A methionine at the start of a target loop sits among side chains from both a loop and a helix of an 89-residue minibinder. It belongs to a DUF306 domain-containing protein from Pseudomonadota.

Target sequence: MTRIFILMFVVGLLSACHRPSSADQSKMQELQVISSGEQTLAKFSWQLIEATNANSERIDSLFLASKPDQSITLKFADKMLYIGNLFCNINSIGIHFKGNRLYAEQPIVATMMGCPDDINLRESTMIDILVNSPTLYLQSRKGQVQLLIETQKKEKLIFKGVQVNK

Starting binder: PPKYRFREPFIYFRGKGPLDPEIMEEFKELNEEFKKDLKKSVRKARKEFEDKDEEEREEKEEEVVYSVMEKYQEKFHKVVLKLRRKLRR

Computed backbone of the complex, before any changes:
């Protein structure tokens, strides 16, 4: 049983996108929120660019110093979450949304290959974030479409959207 | 020691529920195909690069492992989609 929930966007989802005072118009362009939910998620490959814990410290385990140009990627298609550049196991995660909260469908199915310790930690860190019902936001920042994933522990992951050709 | 090791047979489940035996057999068959292809590909790379230094051999092994993983990722996800359709019914 698949439940389809509209992603909730924290900023700019209301007709309150009506400009605040006229003095703030130039600032609003950077904060403009992409309002279409799951369809917008599907249009992009999402590359991880930032990850911080509740203390605003970098979550270093999500990055490989030896492969700095091969960030974790996310793609949303066919009610599945595709995770790229883990360099370890295949993880197959069905998903659904309730509001802007992502839910991993059970069971989560994966291979279990023994990988180097840093790659194992990176994979487990990313999977634990995704399967513990994080909140998703779409935002526009510096002319870039971004996906923000926020955990209940206030970890914040920012992905840049790279448009996929259809 | 080798960087990558395969365990037999292995399917990791979180939030366990009853699984359709036919779908479980599909996972098993796909995993065996994946393991055979990976084993063959790694053996070929190790033989081809046996005269290279350790760092170069390890880099090539990682490249081959990743290439085989990408080849099977879509196939594995298709079986998961079948599982999801059966669970909805």

That methionine, target Met113, follows a strand that pairs with the binder's own strand, while the binder's second helix lies across the neighboring target strands. All structures here are computed, as is every verdict on whether a swap strengthens, weakens or maintains binding. Each variant is made from the running best and compared with it, and swaps always refer to binder residues.

## Variant 1: positions 15 and 76

Gly15Leu with Phe76Ile ranks about level with the starting design, which remains the running best. The loop leucine rests against target Gln106 and Pro107, and the helix isoleucine keeps target Ile90 while adding Val109. Losses elsewhere, including the backbone hydrogen bond from binder Arg14 to target Ile108, may offset these gains.

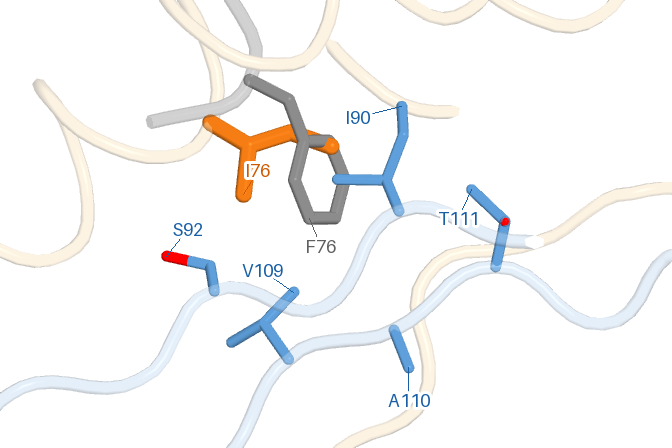
Phe76Ile near target Ile90 and Val109, with the old side chain gray, the new one orange and target residues blue. Dashes in these pictures mark polar contacts in a single prediction; the text follows the consensus of the predictions, so the two can differ.

## Variant 2: positions 9 and 81

Pro9Leu with Leu81Arg is predicted to improve binding, and both carry forward. The loop proline has no steady partner, whereas leucine reaches target Met113. On the second helix, arginine preserves the contact with target Met80 and adds a hydrogen bond to Tyr82, a pairing suited to its long stem and polar tip. Either swap could account for the gain.

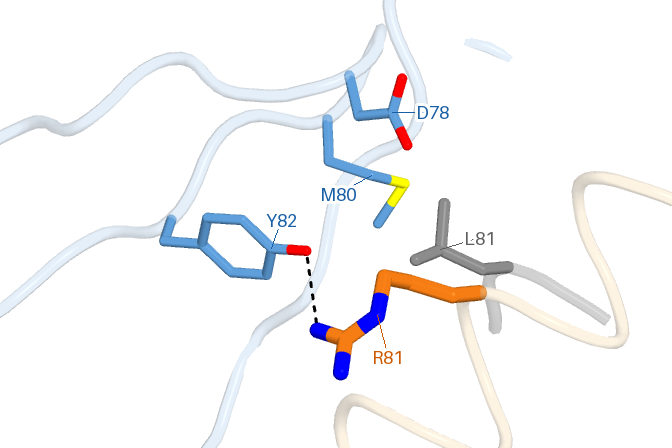
Leu81Arg beside target Asp78, Met80 and Tyr82.

## Variant 3: position 13

Phe13Leu scores far below the running best. The phenylalanine, on the binder's strand, lies against target Val109; with leucine, the complex cannot be modelled reliably. Leucine is also hydrophobic, so the ring's size or flat shape probably matters.

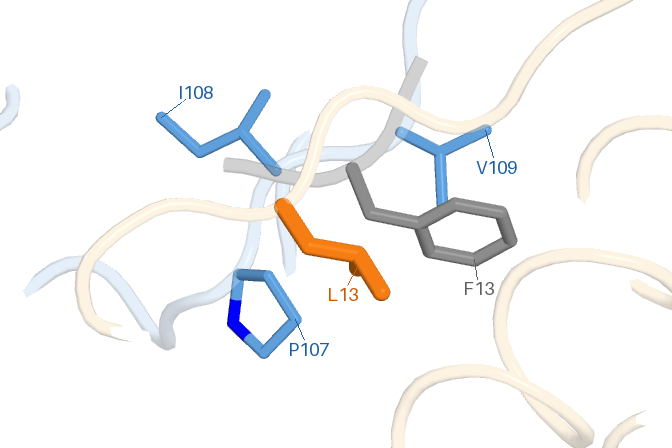
Phe13Leu with target Pro107, Ile108 and Val109.

## Variant 4: positions 8 and 13

Glu8Tyr with Phe13Trp leaves the ranking essentially unchanged, and neither is kept. Loop position 8 only grazes target Met112 with either side chain. At position 13, the contact shifts from target Val109 to Pro107, suggesting that another broad aromatic ring can serve where leucine cannot.

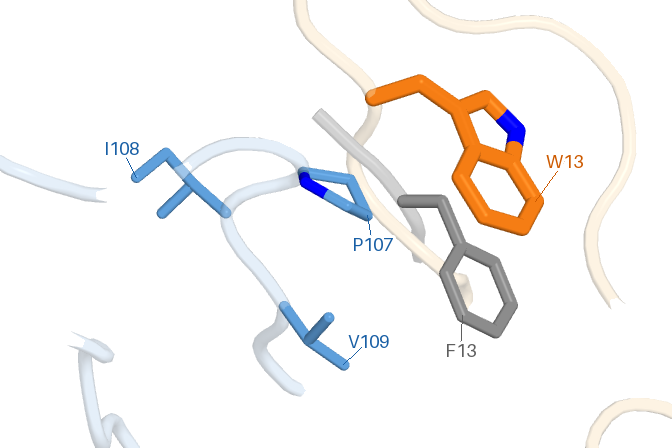
Phe13Trp alongside target Pro107, Ile108 and Val109.

## Variant 5: positions 76 and 77

The calculation strongly disfavors Phe76Trp with His77Tyr. In the running best, binder Phe76 nestles among target Ile90, Val109, Ala110 and Thr111, while its helix neighbor His77 touches target Tyr82 and hydrogen-bonds to Ser92. The variant has no dependable placement. Larger rings may crowd this area, though neither swap is tested alone.

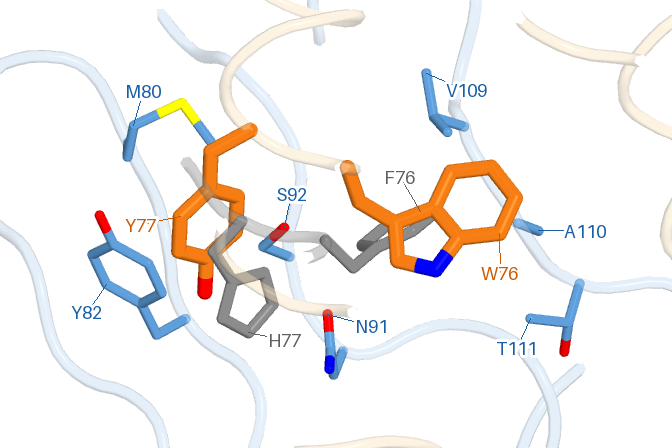
His77Tyr and Phe76Trp facing target Tyr82, Ser92, Val109 and Thr111.

## Variant 6: position 6

Phe6Leu is predicted to destabilize the complex severely. The loop phenylalanine leans on target Met113, and with leucine the binder's position becomes uncertain. Leucine may fit this loop poorly, but the contacts do not establish that the ring itself is required.

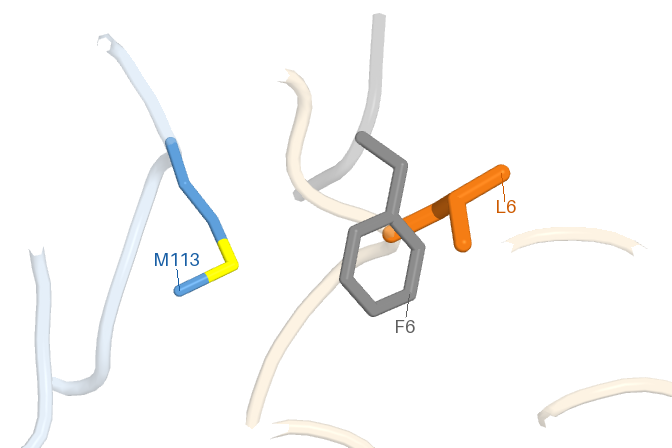
Phe6Leu near target Met113, with the variant laid onto the earlier design's pose.

## Variant 7: positions 4 and 27

Tyr4Pro with Phe27Tyr ranks far worse. Binder Tyr4 covers target Met113, Cys115 and Pro116 from a loop, and binder Phe27 meets target Val109 from the first helix. No trustworthy arrangement emerges after the swaps. Proline might distort the loop, or the added hydroxyl might sit badly in a nonpolar spot.

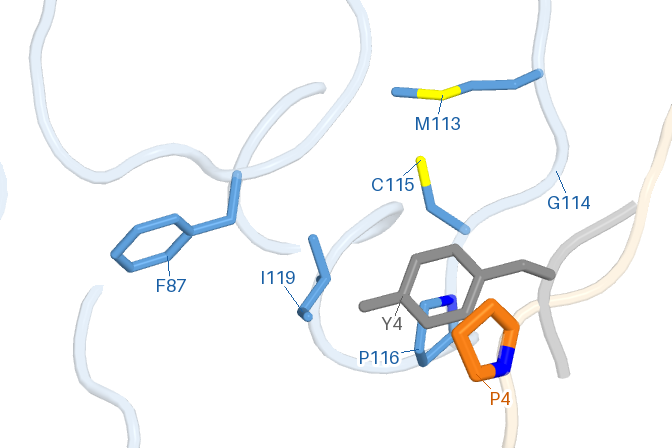
Tyr4Pro near target Phe87, Met113, Cys115 and Pro116.

## Variant 8: position 15

Gly15Thr is predicted to impair binding greatly. The loop glycine only brushes target Gln106 and Pro107, yet threonine leaves no convincing complex. Because leucine is tolerated here in variant 1, bulk alone is an unlikely cause; threonine's branching next to the backbone may strain the loop.

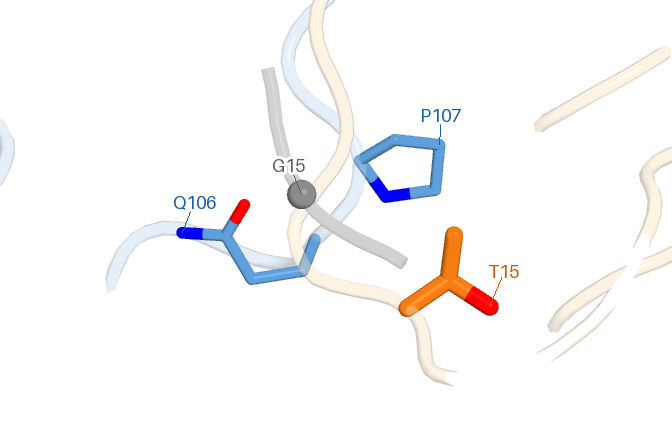
Gly15Thr by target Gln106 and Pro107, superimposed on the earlier design's pose.

## Variant 9: positions 10 and 69

Phe10Tyr with Met69Asn scores above the running best and replaces it. On the strand, tyrosine retains phenylalanine's packing and backbone hydrogen bond with target Met112. On the second helix, asparagine gives up methionine's contacts with target Asn89 and Met113, keeps Ile90, and hydrogen-bonds to the backbone of Cys88. Binder Phe34 also settles against target Ile90 and Thr111. These additions may outweigh hydrogen bonds lost from binder Tyr66 and Arg84, but the swaps' contributions cannot be separated.

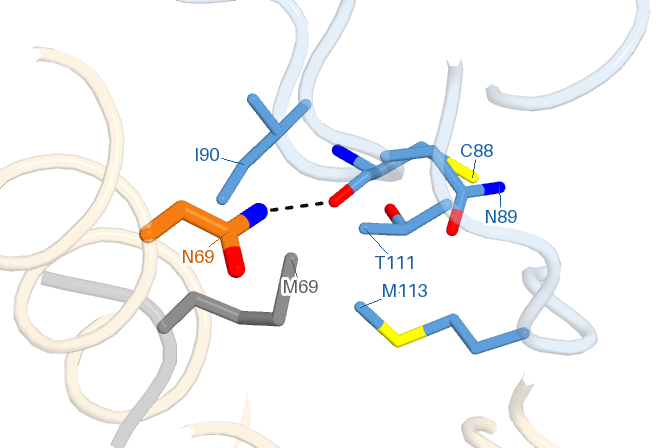
Met69Asn among target Cys88, Asn89, Ile90 and Met113.

## Variant 10: position 13

Phe13Tyr ranks much worse than the running best. Both rings touch target Pro107 and Val109, so the contacts do not explain the drop. One possibility is that the hydroxyl loses water without finding a hydrogen-bond partner.

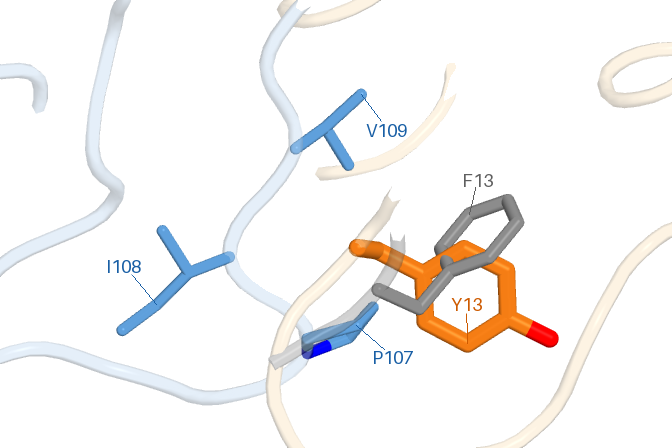
Phe13Tyr next to target Pro107, Ile108 and Val109.

## Variant 11: position 34

Phe34Trp is heavily disfavored by the calculation. From the first helix, phenylalanine fits against target Ile90 and Thr111, whereas the tryptophan variant cannot be placed with confidence. The space is probably too tight for a double ring.

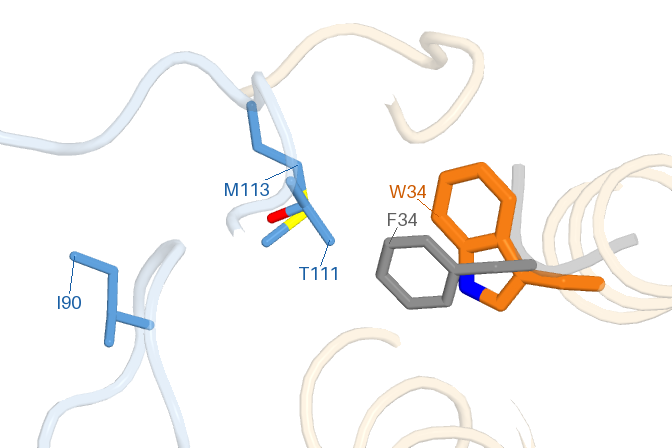
Phe34Trp with target Ile90, Thr111 and Met113.

## Variant 12: positions 17 and 74

Gly17Asp with Glu74Asp scores far below the running best. Loop position 17 has no lasting target contact before or after, and helix position 74 loses only a faint touch on target Tyr82. The cause may lie within the binder, since aspartate is less flexible than glycine and suits helices less well than glutamate.

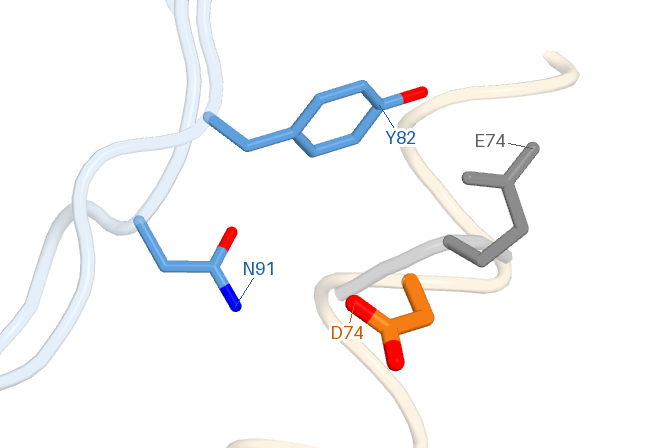
Glu74Asp near target Tyr82 and Asn91.

## Variant 13: position 84

Arg84Met is predicted to stabilize the complex and joins the running best. Near the end of the second helix, methionine forfeits arginine's salt bridge to target Glu105, but still lies against that residue and Gly94 and now reaches target Met80. Binder Lys16 also gains contact with target Gln106. The added nonpolar packing appears to be worth more than the charge pair.

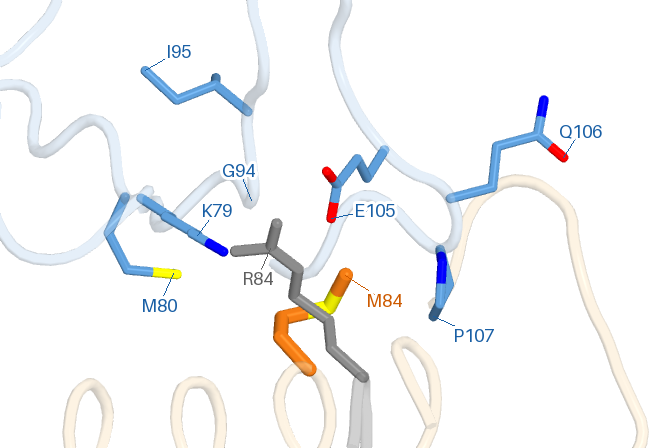
Arg84Met amid target Met80, Gly94 and Glu105.

## Variant 14: positions 4 and 81

With Tyr4Asn and Arg81Tyr, the design ranks far worse. Binder Tyr4 rests on target Cys115 and Pro116 and hydrogen-bonds to the backbone of Phe87, while binder Arg81 engages target Met80 and Tyr82. The variant yields no reliable structure of the complex. Asparagine may offer too little nonpolar surface, or rigid tyrosine may lack arginine's adaptable reach.

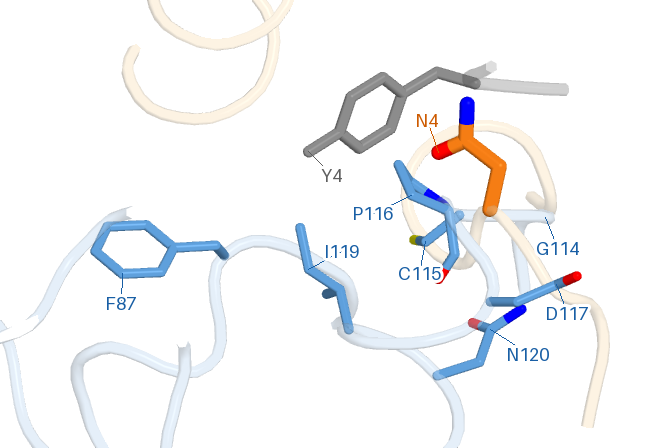
Tyr4Asn near target Phe87, Cys115 and Pro116, overlaid on the earlier design's pose.

## Variant 15: positions 5 and 19

Arg5Thr with Leu19Ile is predicted to impair binding. In the binder's loops, threonine keeps the backbone hydrogen bond to target Gly114 but loses arginine's packing there, and isoleucine still meets target Pro107. Contacts shift elsewhere too: despite some new packing, binder Asn69 loses its bond to target Cys88, which may contribute to the decline.

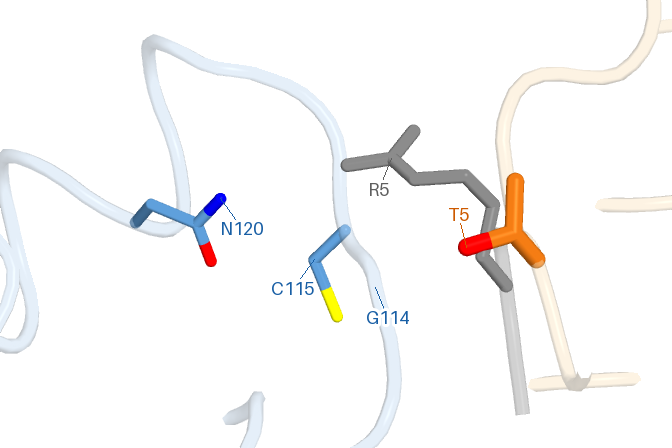
Arg5Thr beside target Gly114, Cys115 and Asn120.

## Variant 16: positions 6 and 62

The calculation favors Phe6Pro with Glu62Met, and both are kept. Proline retains little of phenylalanine's contact with target Met113. On the second helix, methionine trades glutamate's salt bridge with target Lys67 for packing against Lys67 and Phe87, while binder Glu59 takes over the salt bridge. A ring at position 6 is thus dispensable in this setting. Proline may shape the loop better than leucine does, or methionine may compensate for a loss.

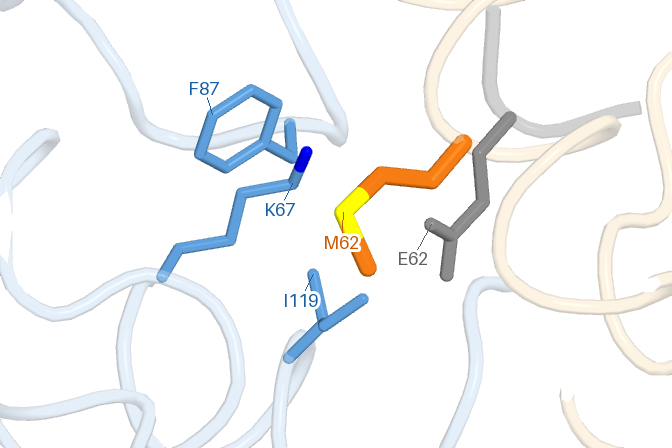
Glu62Met with target Lys67, Phe87 and Ile119.

## Variant 17: position 4

Tyr4Ile scores on a par with the running best and is not adopted. Isoleucine holds on to target Pro116 but loses Met113, Cys115 and the hydrogen bond to Phe87. Binder Met62 shifts from target Lys67 to Cys115 and Pro116, perhaps filling the vacancy.

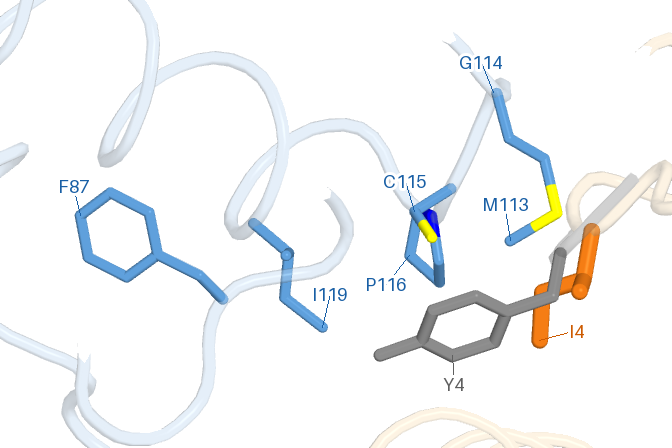
Tyr4Ile near target Phe87, Met113, Cys115 and Pro116.

## The resulting design and its lessons

Variant 16 is the overall best and ranks far better than the start. It carries Phe6Pro, Pro9Leu, Phe10Tyr, Glu62Met, Met69Asn, Leu81Arg and Arg84Met.

Final binder: PPKYRPRELYIYFRGKGPLDPEIMEEFKELNEEFKKDLKKSVRKARKEFEDKDEEEREEKEMEVVYSVNEKYQEKFHKVVRKLMRKLRR

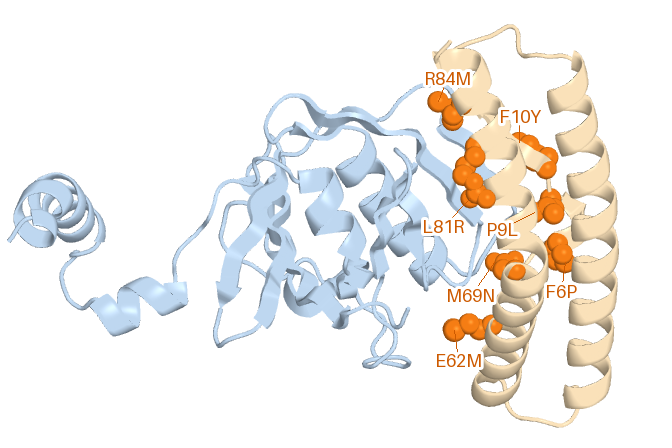
The whole final complex, with the target pale blue, the binder pale orange and side chains that differ from the start as orange spheres.

The predictions favor a binder whose backbone at positions 5, 10, 12 and 14 pairs with target Gly114, Met112, Ala110 and Ile108. Beside this pairing, phenylalanines at binder positions 13, 27, 34 and 76 cover the patch formed by target Ile90, Pro107, Val109 and Thr111. Position 13 appears to need an aromatic ring without a hydroxyl. Around target Met113 and Pro116, nonpolar surface is favored, with leucine at binder position 9 and tyrosine or isoleucine at 4.

Along the second helix, the favored design places methionines at 62 and 84, against target Phe87 and Met80. Between them, binder Asn69, His77 and Arg81 hydrogen-bond to target Cys88, Ser92 and Tyr82. Of the retained swaps, only Arg84Met shows a predicted benefit in isolation.

The predictions argue against leucine at binder position 6, leucine or tyrosine at 13, threonine at 15 and tryptophan at 34. Less conclusively, because the swaps come in pairs, they also discourage larger rings at 76 and 77, proline or asparagine at 4, and aspartates at 17 and 74.